Mutating a minibinder against a putative bacterial acetyltransferase

The target, a putative bacterial acetyltransferase or one domain of it: MMISRLQSEYTGRVAEIWLEGNLNAHCFIPAQYWRDNFELVKELLGQAEVYVYEDARQIQGFIGLNDEYIEGIFVSDDMRSQGIGKLLLDFVKNRKAKLSLNVYQKNTRAIHFYQREGFAIRCEGVDEATSEKEYVMTWENFYNQR

The starting binder, a 66-residue minibinder: MKLTRKQLYKILFHFAFRNPRRFPKRNGKNGITPDEAAKKLVEALKNNASDDEIEKAYEEFKRAMQ

Modelled complex:
């Protein structure tokens, strides 16, 4: 198995993947916003429930959790589209009775990914900080999670 | 009712990790930016500061977010 719990000595690599992913996905947000928060996020990752996907020599992706809430799934840019996100999500599905997340309504790629993965849209909301519309999406494990 | 230290880490992770635009880049009512206040709170948590010091840092963070 190439997926395991994040160890403290690797928080830097995970924070780099977090930074890379957001710089590429949100180019309309000034890069300094993400960089100013790099050290804060790195410290918080060390305290969070995080699972990493590691290939032969390095961590290539991770999933960050807050109990049953998914804070995010991140894959390094040169490894995307190789199914690592699904592998990370499957790992967590086997360990949680239910999962939930928020996703911006305009992020159709993420919505389609989660729908393919068995999540359903439960309700709508607005992210107050950005004024962007969101969906709350949920998934429940009916198999052997009594 | 007071928040636990674990709950404070979860709150900060939610705000900082997913979308740093949730930290406005202007001084709050207390004269510091929200991300400055968040960094102070994380440092206090990391150093196992007293409950009173943690509470004060959290109140400072909430005011900075206003």
């Amino acid at each position: 198995m190439m997926i395991s719990r994040l160890q403290s000595e690797y928080t830097g690599r995970v924070a780099e993947i977090w930074l890379e992913g957001n710089l590429n996905a949100h180019c309309f947000i000034p890069a300094q916003y993400w960089r100013d928060n790099f050290e804060l996020v790195k410290e918080l990752l060390g305290q969070a429930e995080v699972y990493v996907y590691e290939d032969a020599r390095q961590i290539q992706g991770f999933i960050g959790l807050n109990d049953e809430y998914i804070e995010g799934i991140f894959v390094s840019d040169d490894m995307r589209s190789q199914g690592i996100g699904k592998l990370l999500l499957d790992f967590v599905k086997n360990r949680k009775a239910k999962l939930s997340l928020n996703v911006y309504q305009k992020n159709t790629r993420a919505i389609h990914f989660y729908q393919r993965e068995g999540f359903a849209i439960r309700c709508e909301g607005v992210d107050e900080a950005t004024s962007e519309k969101e969906y709350v999406m949920t998934w429940e494990n009916f198999y052997n999670q009594r | 009712m007071k928040l636990t230290r674990k709950q404070l880490y979860k709150i900060l992770f939610h705000f900082a990790f997913r979308n740093p635009r949730r930290f406005p880049k202007r001084n709050g009512k207390n004269g510091i930016t929200p991300d400055e206040a968040a960094k102070k709170l994380v440092e206090a948590l990391k150093n196992n500061a007293s409950d009173d010091e943690i509470e004060k840092a959290y109140e400072e963070f909430k005011r900075a977010m206003q």

The site spans helical target residues, including Trp18, Tyr33, Trp34 and a stretch from Asp36 to Gln47, and strand residues such as Phe62, Asn66, Tyr69, Glu71 and Phe74. Loops add Asp67, Asp127 and Thr130, among others. The binder meets this surface with its first helix, the loop that follows and part of its second helix.

All structures here are computer models, and every effect on binding is predicted from them, not measured. Each candidate is made from the working design, the best so far, and compared with it.

1. What is the expected affinity change for the L12S variant? A large decrease. Leu12, in the binder's first helix, rests against the target's Leu44, but with serine there the complex cannot be modelled with confidence. A small, polar side chain probably fails to cover that hydrophobic spot. The starting binder remains the working design.

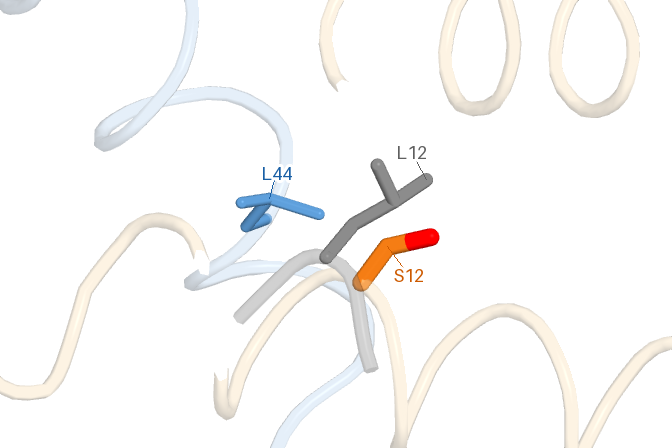
L12S beside the target's Leu44, with the old side chain in gray, the new one in orange and target residues in blue. Dashes in these pictures mark polar contacts in a single prediction; the description keeps to bonds found in a majority of the models.

2. What does F17D do to binding? It is predicted to impair it severely. Phe17, at the end of the binder's first helix, lies against the target's Trp18, Leu45, Phe62, Glu71 and Phe74, and its backbone hydrogen-bonds to Trp18. The aspartate variant finds no reliable placement. Putting a negative charge in a largely nonpolar pocket, beside a glutamate, is likely to be costly.

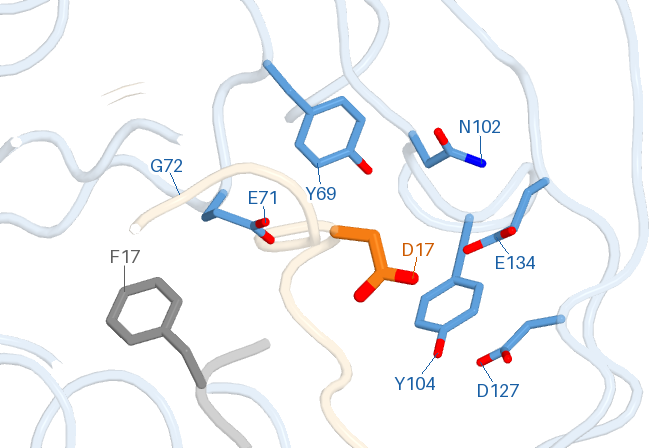
F17D, laid onto the earlier design's pose, with target residues including Tyr69, Glu71, Asn102 and Tyr104.

3. Is L12F deleterious to binding of the target? Yes, strongly so in the prediction. The binder's leucine contact with target Leu44 gives way to a model too uncertain to read. Phenylalanine is hydrophobic too, so that property alone seems insufficient, and the rigid ring may be too bulky here.

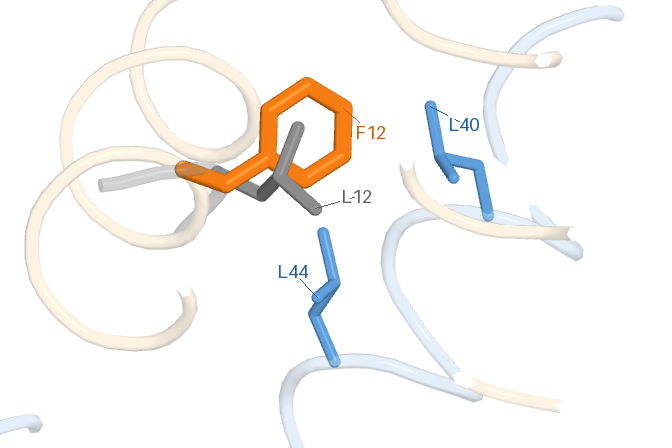
L12F with the target's Leu40 and Leu44.

4. How is affinity expected to change with K39L? It falls. Lys39, in the binder's second helix, only grazes the target's Asp36 and Leu40, and leucine grazes Leu40 alone. Elsewhere, binder Pro20 gains contact with target Tyr33, while binder Phe17 and Arg18 lose their hydrogen bonds to Trp18 and Asn102. A positive charge may be useful near Asp36, though such faint local contacts explain little.

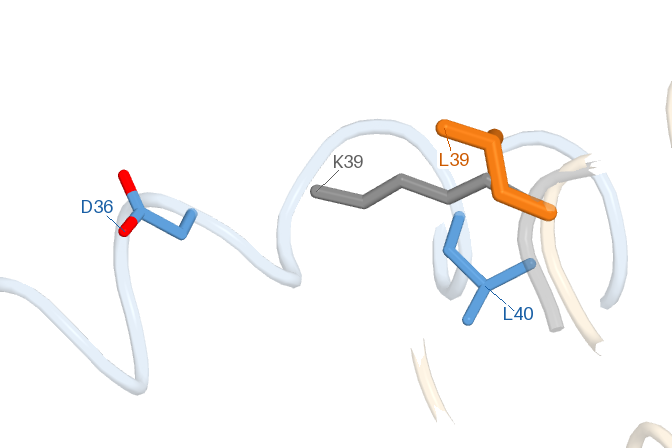
K39L with the target's Asp36 and Leu40.

5. What effect does L12I have on binding? It is predicted to weaken it. Isoleucine still meets the target's Leu44, and binder Pro20 picks up Tyr33, but binder Arg18 loses its hydrogen bond to the backbone of target Asn102. Taken with serine and phenylalanine, this suggests that position 12 needs leucine's particular shape. Isoleucine branches closer to the backbone and may sit less comfortably in the helix.

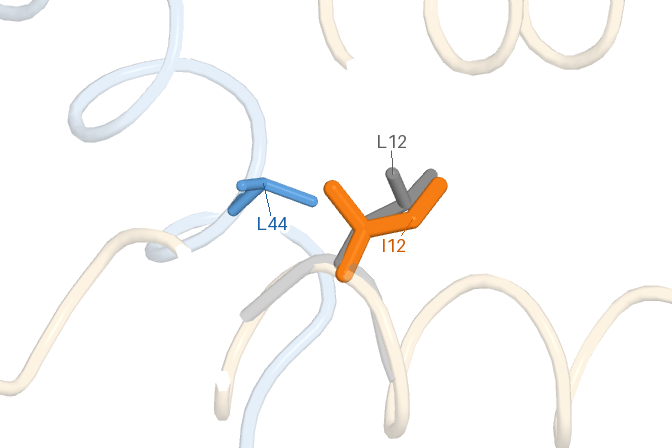
L12I with the target's Leu44.

6. Does F17Y harm binding? Yes, it is computed to be deleterious. Tyrosine keeps the contacts with target Trp18, Phe62, Glu71 and Phe74 and adds Gly72, but loses Leu45 and the backbone hydrogen bond to Trp18. Binder Val42 also leaves target Glu43. As with aspartate, though less drastically, the pocket appears to resist a polar group.

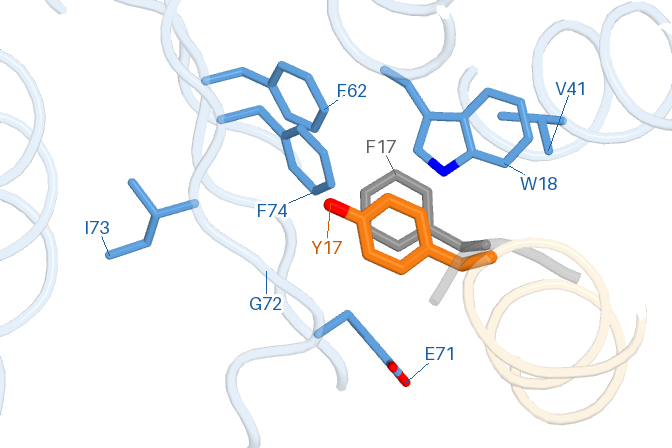
F17Y with target residues including Trp18, Phe62, Glu71, Gly72 and Phe74.

7. What affinity change is expected for F23N? An increase. Phe23, in the binder's loop, leans on the target's Leu40, whereas asparagine makes no lasting contact with the target.

The surrounding interface shifts. Binder Phe13 gains target Gly64, and binder Pro24 and Asp35 reach Tyr33, the latter by a hydrogen bond. Binder Ala16 leaves Leu40, and Phe17 gives up Glu71 and its hydrogen bond to Trp18. Removing the ring may let the binder settle into a better overall fit. F23N is carried forward in the working design.

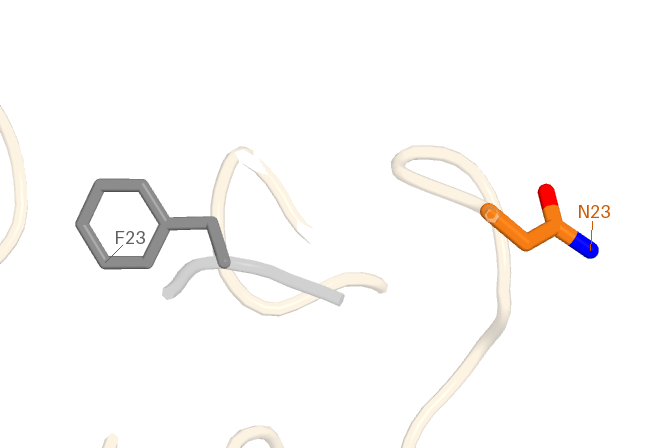
F23N, with the old binder laid onto the new pose and no target residue near enough to be drawn.

8. How does Y9M affect binding? The model has it greatly impaired. Tyr9, in the binder's first helix, lies against the target's Leu44 and Gln47, and methionine keeps only Gln47. Binder Asp35 also parts from target Tyr33. New contacts from binder Arg18 to Asn102 and a salt bridge from Lys46 to Glu43 do not compensate. The broad ring probably covers Leu44 in a way that a slender chain cannot.

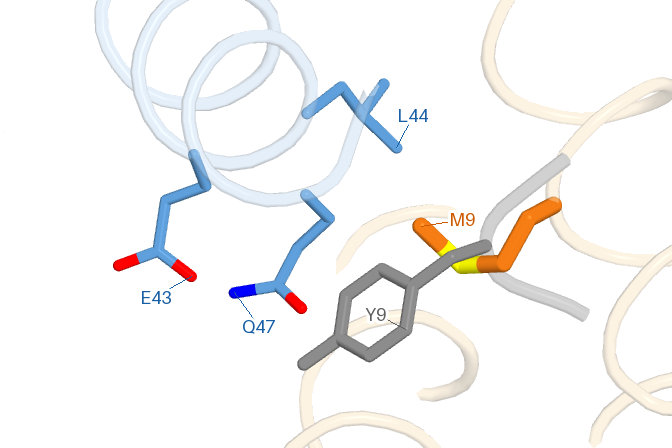
Y9M with the target's Glu43, Leu44 and Gln47.

9. Is K25R deleterious to binding? No, it is predicted to be neutral. In the working design, Lys25 of the binder's loop has no persistent target contact, and arginine merely brushes the target's Tyr33. Trading one positive side chain for another at the margin seems to matter little, and lysine stays.

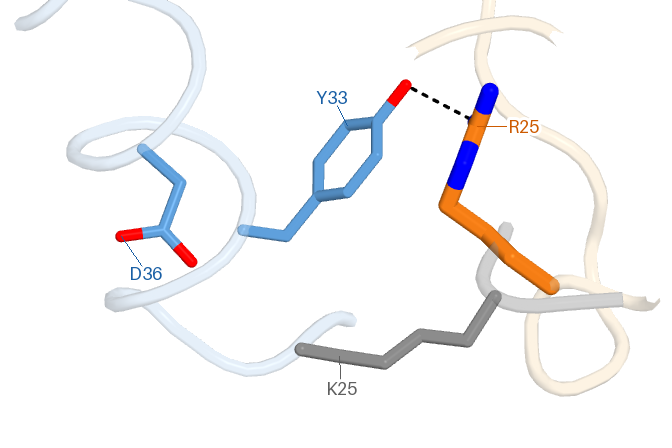
K25R with the target's Tyr33 and Asp36.

10. What is the expected change in affinity with P20A? An increase. Pro20, in the binder's loop, sits against the target's Ile29, Tyr33 and Trp34, while alanine only skims Ala129. Binder Phe17, meanwhile, regains its contact with target Glu71. Proline restricts the backbone, so replacing it may free the loop and help the adjoining helix seat itself. The working design now carries P20A/F23N.

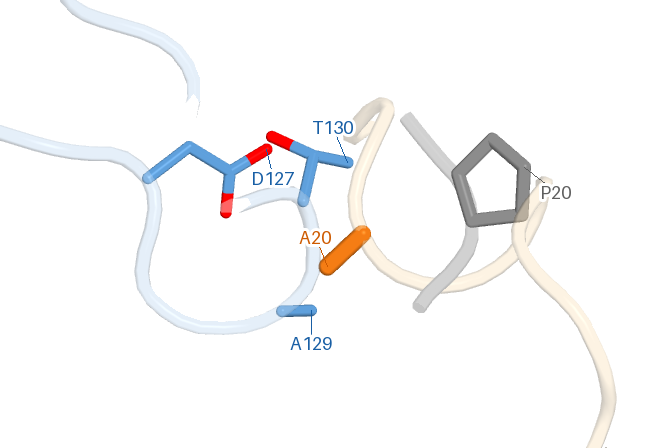
P20A, with the old binder laid onto the new pose, near the target's Asp127, Ala129 and Thr130.

11. What does D35I do to binding? It is predicted to weaken it sharply. Asp35, in the binder's second helix, now hydrogen-bonds to the target's Asn37. Isoleucine cannot make that bond and rests against Tyr33 instead. Further along the helix, binder Lys39 loses target Leu40 and Val42 loses Glu43, suggesting that the polar link helps hold this helix in position.

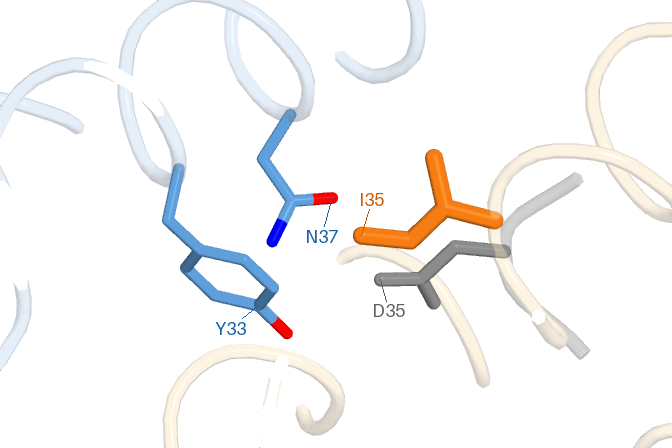
D35I with the target's Tyr33 and Asn37.

12. Is R21G harmful to binding? No, it is neutral in the model. Arg21, in the binder's loop, hydrogen-bonds to the target's Tyr33. Glycine only lightly touches Ile29, Tyr33 and Trp34, while binder Lys39 gains contact with target Asn37. The arginine's bond appears dispensable or easily offset, but with no gain the mutation is not kept.

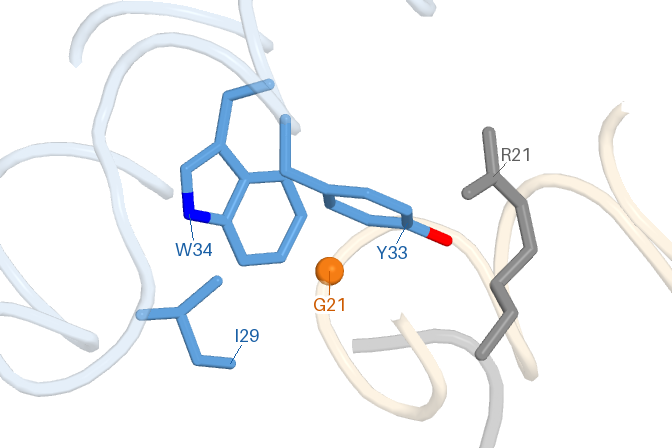
R21G, with the old binder laid onto the new pose, near the target's Ile29, Tyr33 and Trp34.

13. What affinity change is expected for the R22K variant? None to speak of. Arg22, in the binder's loop, lies against the target's Trp34, and lysine lies against Thr130 instead. Both are long, flexible and positive, and the loop seems able to change partners at little cost. Arginine is retained.

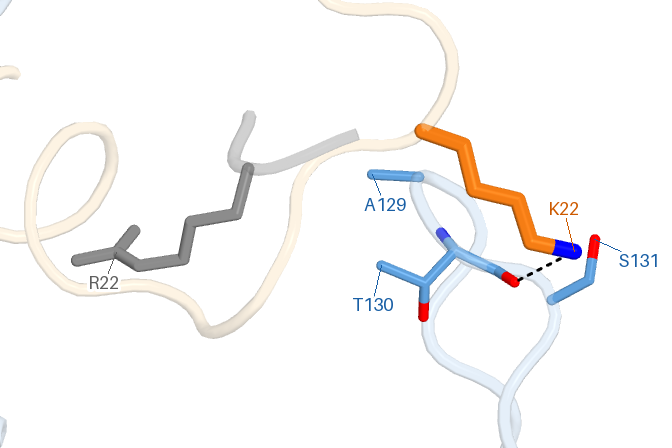
R22K, with the old binder laid onto the new pose, near the target's Ala129, Thr130 and Ser131.

14. What effect does F17M have on binding? It leaves predicted binding about unchanged. Binder Phe17 now contacts the target's Trp18, Val41, Leu45, Phe62, Glu71 and Phe74, of which methionine keeps Trp18, Val41 and Glu71. Since aspartate and tyrosine both hurt, albeit in the starting binder, nonpolar character seems to matter more here than an aromatic ring. The working design keeps phenylalanine.

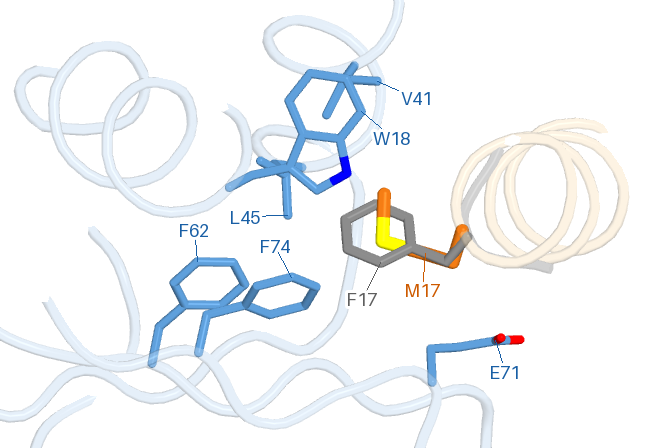
F17M with the target's Trp18, Val41, Leu45, Phe62, Glu71 and Phe74.

15. Is A38R deleterious to binding? Yes, and the predicted loss is large. Ala38, in the binder's second helix, just reaches the target's Leu40. Arginine presses against Leu40 and hydrogen-bonds to Asn37, but binder Lys39 loses its hydrogen bond to the backbone of target Asp36. Despite its new contacts, the long side chain may crowd a place where the helix needs to lie close.

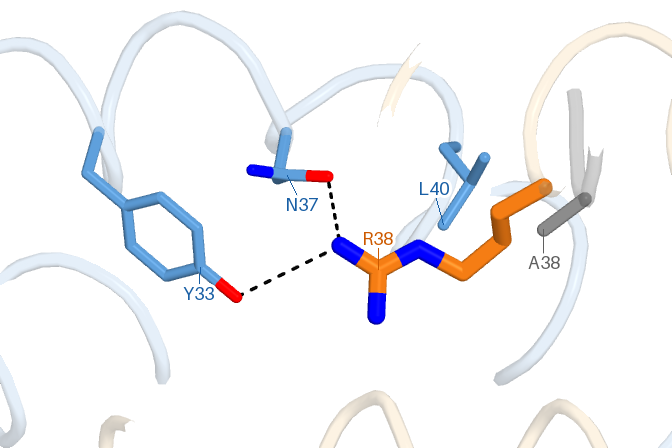
A38R with the target's Tyr33, Asn37 and Leu40.

16. How is affinity expected to change with A16M? Hardly at all. Ala16, in the binder's first helix, makes only glancing contact with the target's Val41 and Leu44. Methionine fits against both and also reaches Asn37 and Leu40. There appears to be room for it, but the added contact brings no clear benefit, so alanine stays.

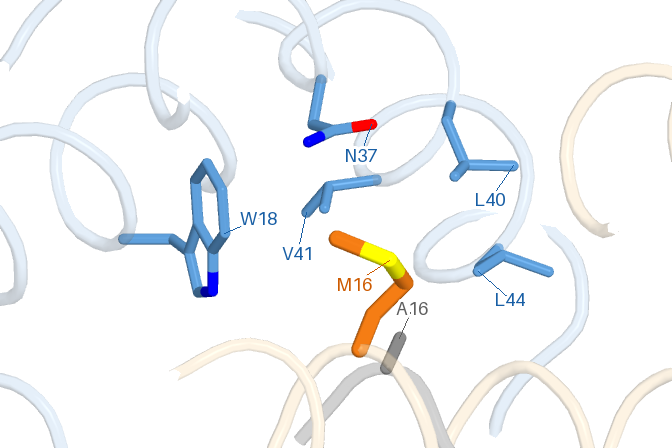
A16M with the target's Trp18, Asn37, Leu40, Val41 and Leu44.

17. What does K10E do to binding? It impairs it in the prediction. Lys10, in the binder's first helix, forms a salt bridge with the target's Asp67, lies against Asn66 and makes a backbone hydrogen bond to it. Glutamate preserves both Asn66 interactions but loses the salt bridge. The likely cause is the charge reversal, which turns attraction to Asp67 into repulsion.

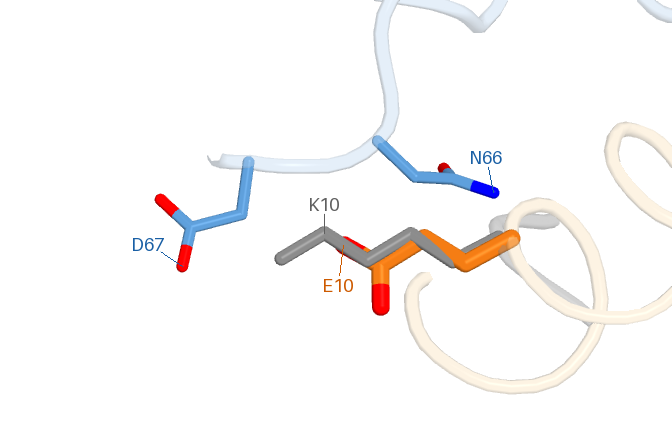
K10E with the target's Asn66 and Asp67.

18. Does K46L hurt binding? Yes, it is computed to be highly deleterious. Lys46, in the binder's second helix, lies against the target's Glu43. Leucine does too, but binder Val42 loses its own contact with Glu43. Lysine has no steady salt bridge in this working design, yet its positive charge plausibly suits an acidic neighbour better than a hydrocarbon does.

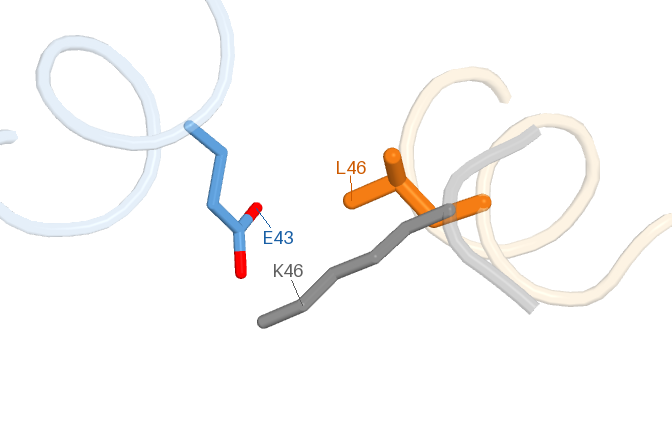
K46L with the target's Glu43.

19. What is the expected affinity change for V42L? A decrease. Val42, in the binder's second helix, nestles against the target's Leu40, Glu43 and Leu44. Leucine keeps these partners, but binder Tyr9 loses Leu44, as also happens at that position with Y9M. The longer side chain may nudge the tyrosine away from the surface they share.

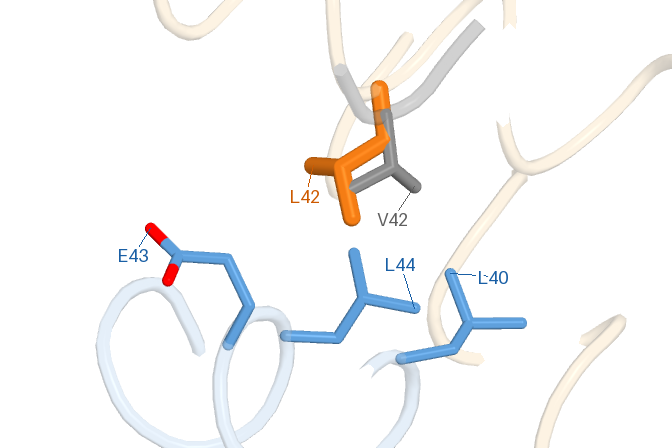
V42L with the target's Leu40, Glu43 and Leu44.

The best design overall is P20A/F23N. Its interface is modelled with confidence, and it is predicted to bind far better than the starting binder.

Its sequence: MKLTRKQLYKILFHFAFRNARRNPKRNGKNGITPDEAAKKLVEALKNNASDDEIEKAYEEFKRAMQ

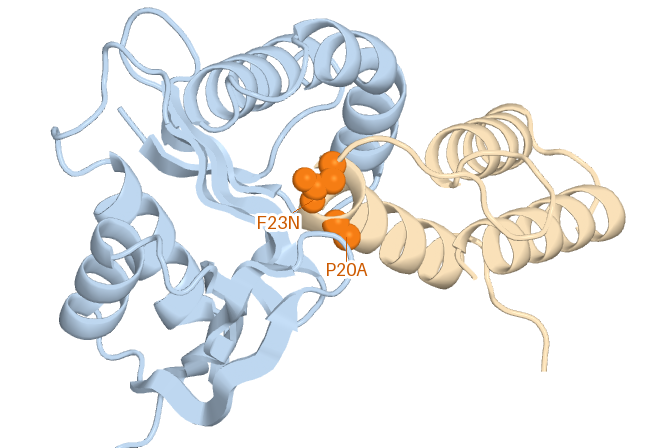
The final complex, with the target in pale blue, the binder in pale orange and the side chains that differ from the start as orange spheres.

So what does this target want from a binder? The predictions favor a closely fitted nonpolar core. Around the target's Leu44, that means the ring of binder Tyr9, leucine specifically at position 12 and a compact valine at 42. Position 17 needs a sizeable nonpolar side chain, phenylalanine or methionine, in the pocket by target Trp18 and Val41. Binder Phe13 also lies across Leu44, Leu45 and nearby strand residues, and His14 hydrogen-bonds to Glu71, though neither is tested by mutation.

Around that core, the predictions favor polar partners: binder Lys10 for the target's Asp67, Lys46 for Glu43, Lys39 near Asp36 and Asp35 for Asn37. In the binder's loop they prefer alanine to proline at 20 and asparagine to phenylalanine at 23, although both replacements give up direct contacts. Positions 16, 21, 22 and 25 tolerate the mutations tried without improving.

The predictions argue against polar groups at binder position 17, a negative charge at 10, hydrophobic replacements at 35, 39 and 46, and extra bulk at 12, 38 and 42. Added contact is no guarantee of better predicted binding here, and a mutation is best judged by how the whole interface settles around it.